Engineer: The target is a SnoaL-like domain-containing protein from Nocardioides.

Target sequence: MAETVQLLTTYAESIATRDWTRLRAVLADTTVVTLLHTGEQYDADGFVAFNRDYDGGWVFTADEVVDGGERGVLRAHVELEGETFHVATFASLDATSDRLTDLVEVWTEAVSPHPARG

Starting nanobody, numbered sequentially: QVQLQESGGGLVQAGGSLRLSCAASGRTSGIGIVGWFRQAPGKEREFVAAISWSSGSTNYADSVKGRFTISRDNAKNTVYLQMNSLKPEDTAVYYCAAAHEFRGVFRYRYWGQGTQVTVSS

Analyst: Every structure and effect here comes from comparing computed predictions, not from measurement.

Engineer: The first step makes p.His100Pro and p.Arg109Asn in the nanobody's CDR3. His100 rests against target Glu81 and Glu83, while Arg109 forms salt bridges with target Glu83 and Glu109. What happens?

Analyst: Predicted binding is reduced, so the starting design remains the parent. Pro100 keeps only target Glu83, which Asn109 hydrogen-bonds. Losing the salt bridges to this acidic patch may be the cost.

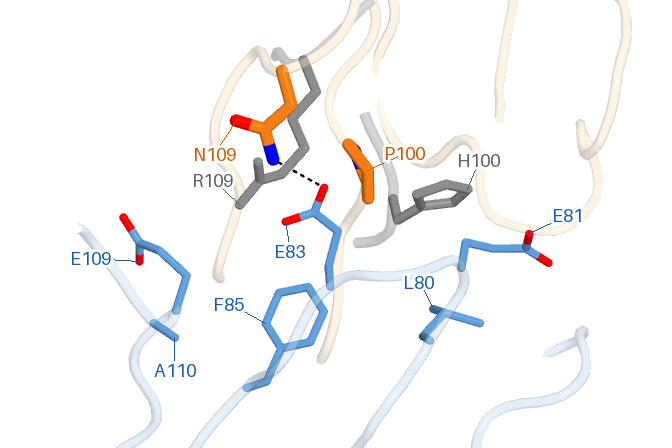
Replacements p.His100Pro and p.Arg109Asn near target Glu81, Glu83 and Glu109, with old side chains gray, new ones orange and target residues blue. In every panel, a dashed line is a polar contact in that particular model; some don't hold up in repeat predictions, and the text doesn't count them.

Engineer: What about p.Arg27Ser in CDR1 with p.His100Pro, p.Arg103Lys and p.Arg107Val in CDR3? Arg27 pairs with target Glu81, Arg103 pairs with target Glu105, and Arg107 touches target Glu109.

Analyst: This is predicted to bind better and becomes the parent. Both salt bridges go, but Lys103 lies against target Phe50, Tyr54 and Trp107. Val107 adds target Glu83, and binder Tyr110 gains hydrogen bonds to target Glu81. The loop may fit better, though no single replacement can take credit.

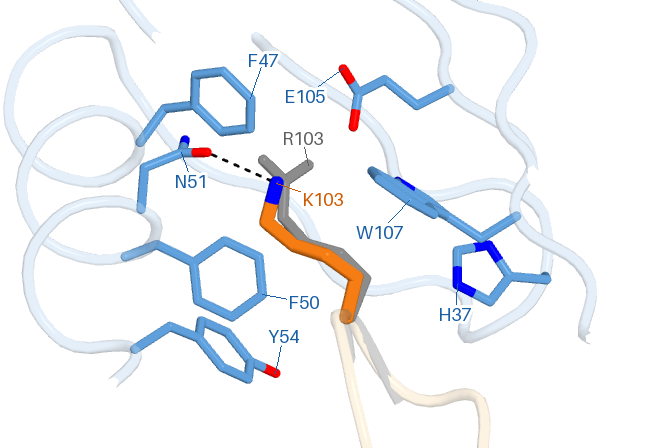
Replacement p.Arg103Lys among target Phe50, Tyr54, Glu105 and Trp107.

Engineer: And p.Phe106Trp in CDR3, where the phenylalanine only grazes target Phe85 and Glu109?

Analyst: It is expected to help and is carried forward. Trp106 merely brushes target Phe85, so the contacts don't explain the gain.

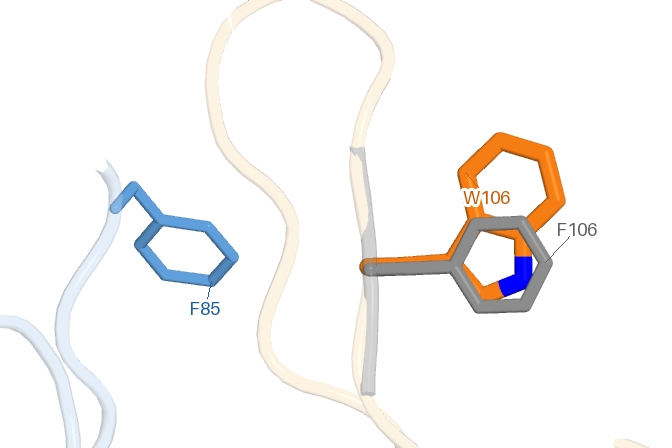
Replacement p.Phe106Trp beside target Phe85.

Engineer: Next come p.Gly30Tyr in CDR1 and p.Arg109Leu. Gly30 skims target Gly56, Leu80 and Glu81. Arg109 pairs with target Glu83 and hydrogen-bonds the neighbouring backbone.

Analyst: Predicted binding is greatly reduced. Tyr30 meets target Leu80, while binder Pro100 loses target Leu80 and Glu81. Leu109 touches target Glu83 without those polar bonds. Either replacement could be responsible.

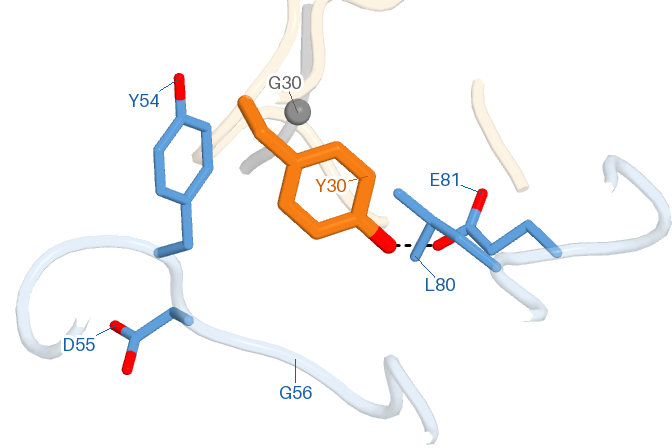
Replacement p.Gly30Tyr near target Gly56, Leu80 and Glu81, with the parent laid onto the new pose.

Engineer: How do p.Ser29Met and p.Phe102Lys fare? Ser29 in CDR1 grazes target Gly56. Phe102 in CDR3 nestles among target Tyr54, Trp58, Val78, Phe85 and Trp107.

Analyst: The variant is predicted to bind far worse and cannot be placed reliably. Putting a charge into that hydrophobic pocket is the likelier cause, though it isn't tested alone.

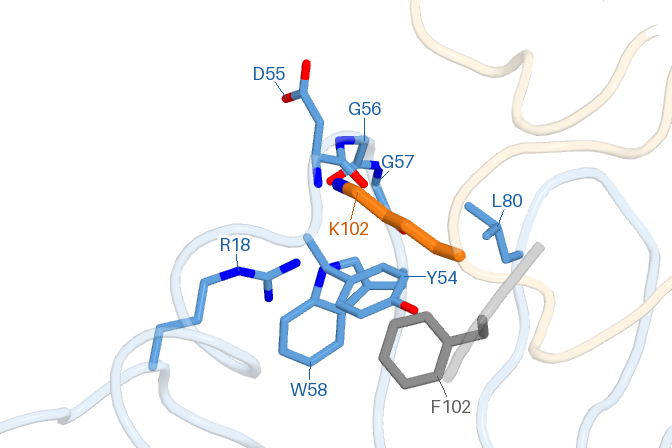
Replacement p.Phe102Lys, overlaid on the parent's pose, near target Tyr54 and Trp58.

Engineer: What of p.Trp53Arg with p.Arg109Asn? Trp53 in CDR2 has no steady contact, and Arg109 engages target Glu81, Gly82 and Glu83.

Analyst: Predicted binding is improved, making this the parent. Asn109 hydrogen-bonds target Glu83 and the Glu81 backbone, binder Pro100 gains target Phe85, and Arg53 finds no lasting partner. Asparagine seems to preserve enough polar bonding here, but it also featured in the unfavourable first step, and Arg53 may contribute.

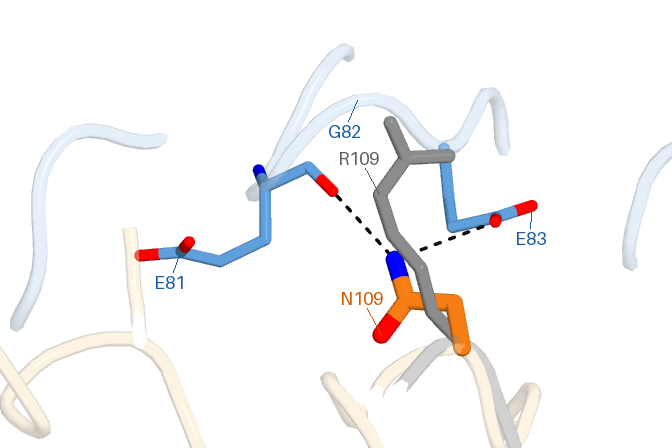
Replacement p.Arg109Asn beside target Glu81, Gly82 and Glu83.

Engineer: And p.Gly30Tyr alone, where glycine lightly touches target Gly56, Leu80 and Glu81?

Analyst: It is expected to hurt badly. Tyr30 presses against all of them and hydrogen-bonds the target's Gly57 backbone, but binder Pro100 loses target Glu81 and Phe85. The added bulk probably unseats CDR3.

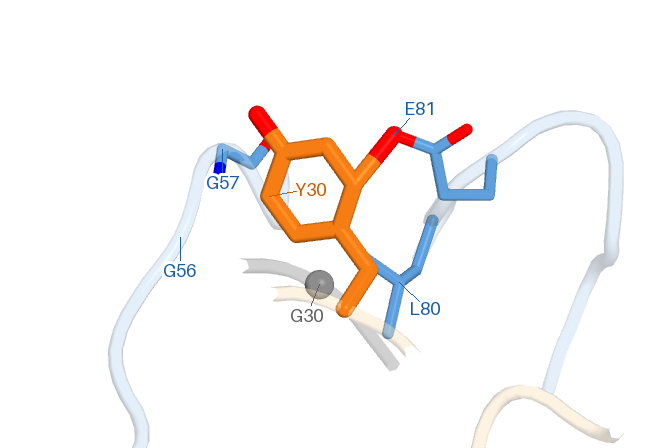
Replacement p.Gly30Tyr against target Gly56, Gly57, Leu80 and Glu81.

Engineer: Suppose p.Gly30Tyr comes with p.Pro100Ser, p.Glu101Leu and p.Lys103Trp. Pro100 contacts target Leu80, Glu81, Glu83 and Phe85. Glu101 hydrogen-bonds target Tyr54, and Lys103 bonds target His37, Asn51 and Tyr54.

Analyst: Predicted binding is sharply reduced, with no trustworthy pose. Tyr30 is already unfavourable alone, and tryptophan may overfill the lysine's site.

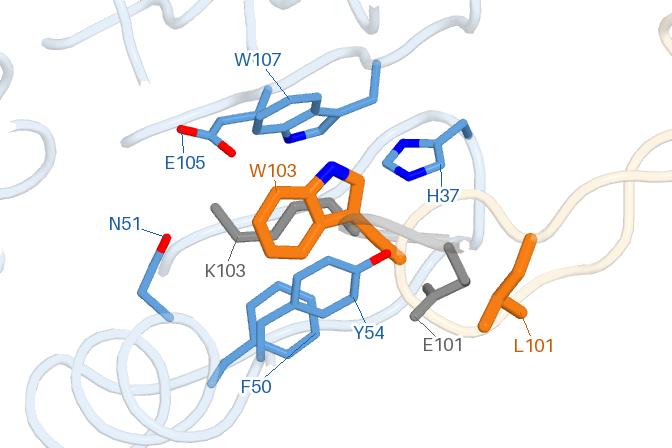
Replacements p.Lys103Trp and p.Glu101Leu near target His37, Asn51 and Tyr54.

Engineer: What about p.Phe102Tyr with p.Gly104Leu? Phe102 occupies the aromatic pocket, and Gly104 skims target His37, Thr38 and Tyr54.

Analyst: That pair is predicted to bind much worse, and its placement is uncertain. The pocket may reject a hydroxyl, or the loop may need glycine's small size.

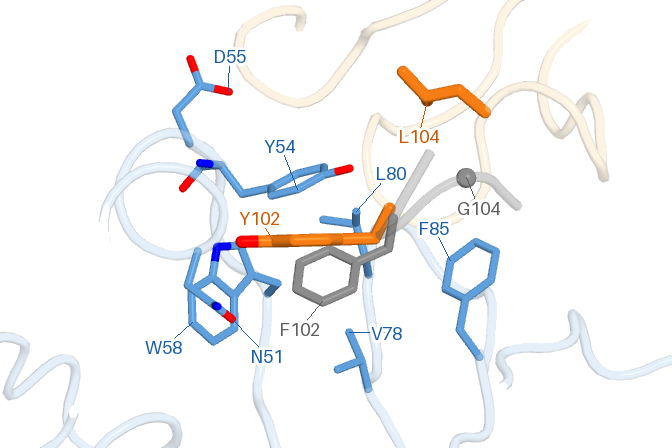
Replacements p.Phe102Tyr and p.Gly104Leu, overlaid on the parent's pose, near target Tyr54, Trp58 and Phe85.

Engineer: Val105 in CDR3 sits against target Phe85, Trp107 and Thr108. What does p.Val105Ala do?

Analyst: It is expected to hurt. Ala105 keeps those neighbours and adds target Glu109, but a lone methyl probably fills the space less well.

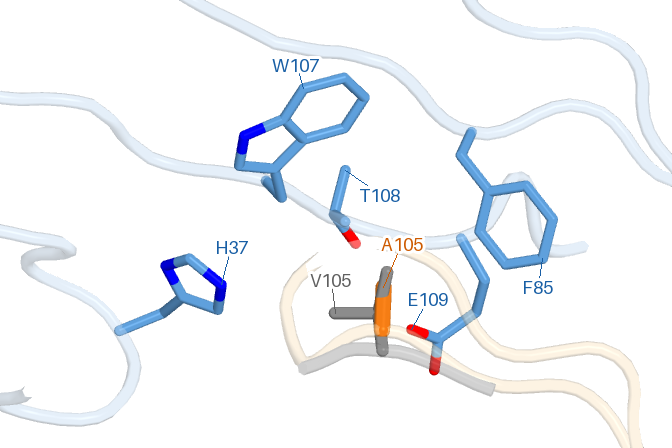
Replacement p.Val105Ala against target Phe85, Trp107 and Thr108.

Engineer: The next step combines p.Ser29Asn, p.Glu101Asp, p.Val105Pro and p.Asn109Lys. The old residues respectively graze target Asp55 and Gly56, bond target Tyr54, touch target Trp107, and bond target Glu81 and Glu83.

Analyst: Predicted binding is greatly reduced, and no dependable pose emerges. Proline might distort CDR3, and aspartate might fall short of target Tyr54, but the effects can't be separated.

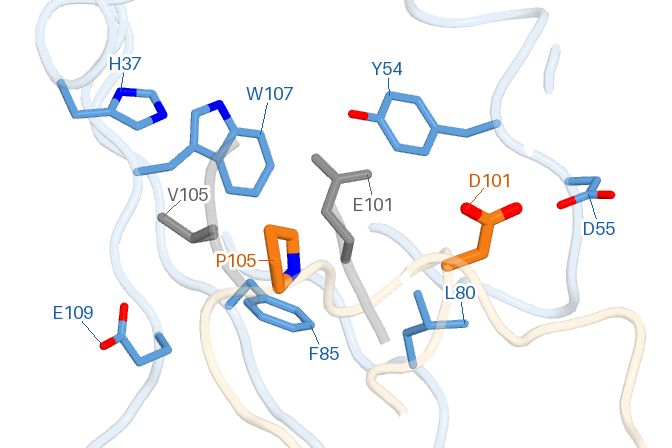
Replacements p.Val105Pro and p.Glu101Asp, overlaid on the parent's pose, near target Tyr54, Phe85 and Trp107.

Engineer: And p.Gly104Asp alone, where glycine lies just within reach of target His37, Thr38 and Tyr54?

Analyst: It is predicted to bind far worse, without a reliable placement. This position probably lacks room for a side chain or needs glycine's backbone freedom.

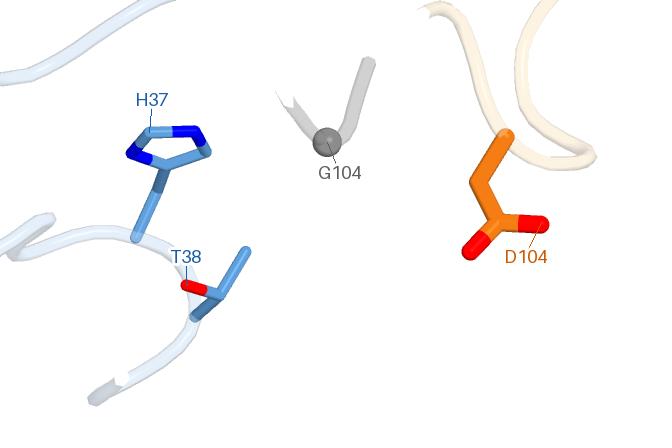
Replacement p.Gly104Asp, overlaid on the parent's pose, beside target His37 and Thr38.

Engineer: How about p.Trp106Tyr? The tryptophan brushes target Phe85 and Glu109.

Analyst: Predicted binding is essentially unchanged, so the parent stays. Tyr106 is equally peripheral, which may explain the tolerance. CDR1 gains hydrogen bonds to target Asp55 and Gly56, while binder Pro100 loses target Phe85.

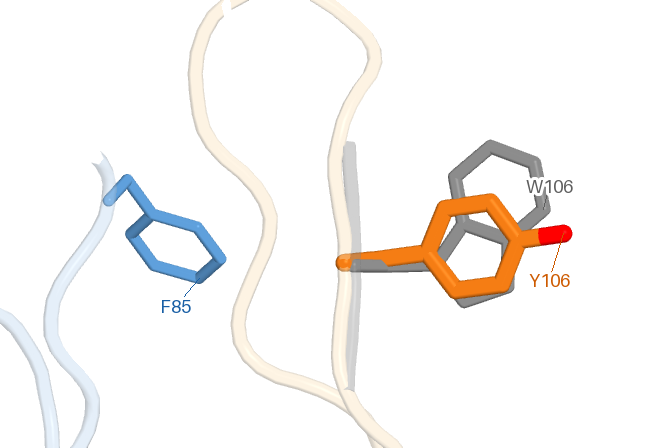
Replacement p.Trp106Tyr beside target Phe85.

Engineer: What does p.Pro100Phe do, where proline meets target Leu80, Glu81, Glu83 and Phe85?

Analyst: It is expected to hurt greatly. Phe100 loses target Phe85 and keeps the rest. Proline's compact, rigid ring may help shape the loop.

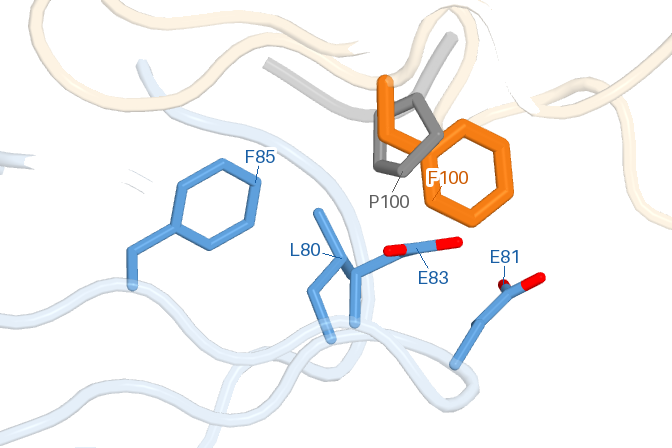
Replacement p.Pro100Phe among target Leu80, Glu81, Glu83 and Phe85.

Engineer: Now take p.Pro100Asn, p.Val105Ser, p.Trp106Phe and p.Val107Leu. Pro100 and Val105 touch target Phe85, Trp106 grazes it, and Val107 contacts target Glu83 and Glu109.

Analyst: Predicted binding is much reduced, leaving the pose unresolved. Polar residues at binder positions 100 and 105 plausibly weaken the packing around target Phe85.

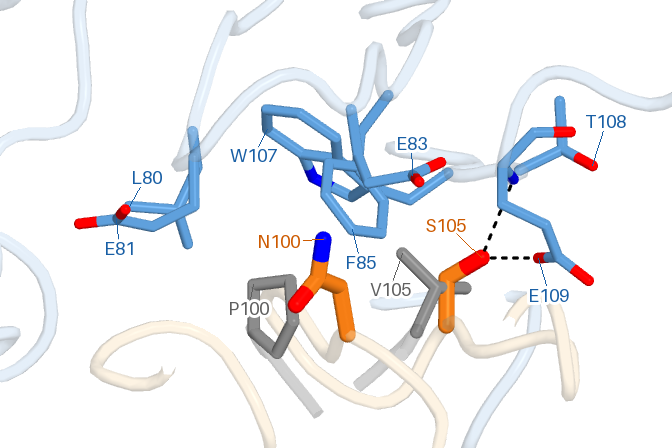
Replacements p.Val105Ser and p.Pro100Asn near target Leu80, Phe85 and Trp107.

Engineer: And p.Ser29Gln with p.Val105Ala? Ser29 skims target Asp55 and Gly56, and Val105 covers target Phe85, Trp107 and Thr108.

Analyst: This is predicted to bind worse. Both new residues keep the same neighbours. The outcome resembles that of Ala105 alone, suggesting Gln29 matters little.

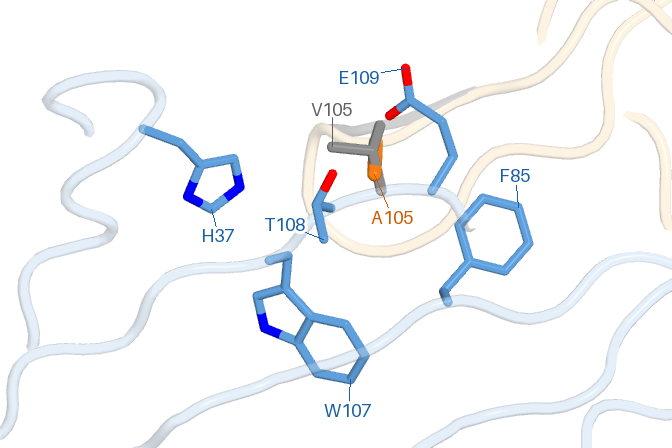
Replacement p.Val105Ala near target Phe85, Trp107 and Thr108.

Engineer: What about p.Lys103Arg with p.Val105Ser? Lys103 lies along target Phe50, Asn51, Tyr54 and Trp107, sharing that tryptophan with binder Val105.

Analyst: Together they are expected to hurt severely. Arg103 regains its salt bridge to target Glu105, but Ser105 loses target Trp107. The bridge apparently cannot offset poorer hydrophobic packing, though neither replacement is isolated.

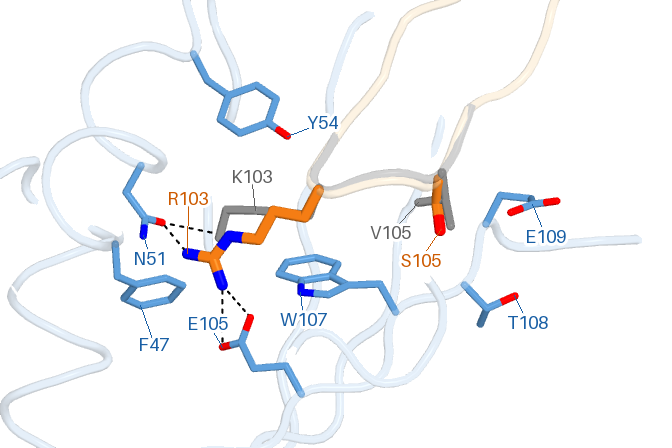
Replacements p.Lys103Arg and p.Val105Ser near target Glu105, Trp107 and Thr108.

Engineer: How do p.Ser27Gln, p.Phe102Tyr, p.Gly104Val and p.Tyr110Gln fare? Ser27 has no stable contact, Phe102 fills the pocket, Gly104 skims target His37, and Tyr110 hydrogen-bonds target Glu81.

Analyst: The variant is predicted to bind far worse and has no credible pose. Losing binder Gly104 may be enough, although the pocket hydroxyl and the missing tyrosine could add to it.

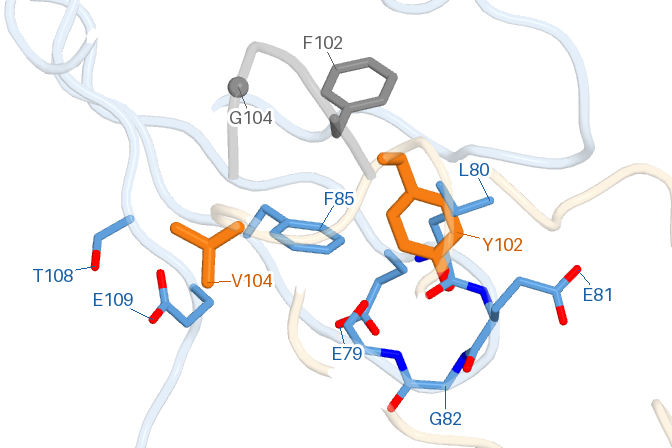
Replacements p.Phe102Tyr and p.Gly104Val, overlaid on the parent's pose, with target Leu80, Glu81 and Phe85.

Engineer: Which design comes out best?

Analyst: The parent from the sixth step, carrying p.Arg27Ser, p.Trp53Arg, p.His100Pro, p.Arg103Lys, p.Phe106Trp, p.Arg107Val and p.Arg109Asn. It is predicted to bind far better than the start, with a confidently modelled interface.

Its sequence: QVQLQESGGGLVQAGGSLRLSCAASGSTSGIGIVGWFRQAPGKEREFVAAISRSSGSTNYADSVKGRFTISRDNAKNTVYLQMNSLKPEDTAVYYCAAAPEFKGVWVYNYWGQGTQVTVSS

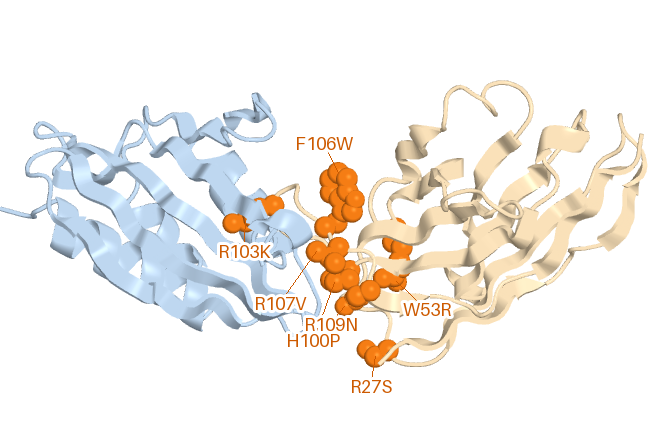
The final complex, with the target pale blue, the binder pale orange and replaced side chains as orange spheres.

Engineer: So what does this target want from a binder?

Analyst: The predictions favour an interface carried by CDR3. Binder Phe102 fills the hydrophobic pocket, with compact Pro100 and branched, nonpolar Val105 around target Phe85. Binder Lys103 runs along aromatic rings and hydrogen-bonds target Asn51, while binder Glu101 bonds target Tyr54. At the target's acidic patch, binder Val107 supplies packing, and Asn109 and Tyr110 supply neutral hydrogen bonds, so the starting salt bridges appear dispensable. Tryptophan or tyrosine suits binder position 106.

The predictions disfavour bulk at binder positions 30 and 100, shrinking Val105 and replacing Gly104. Charged or polar replacements for Phe102 also look risky, though that evidence comes only from combined changes.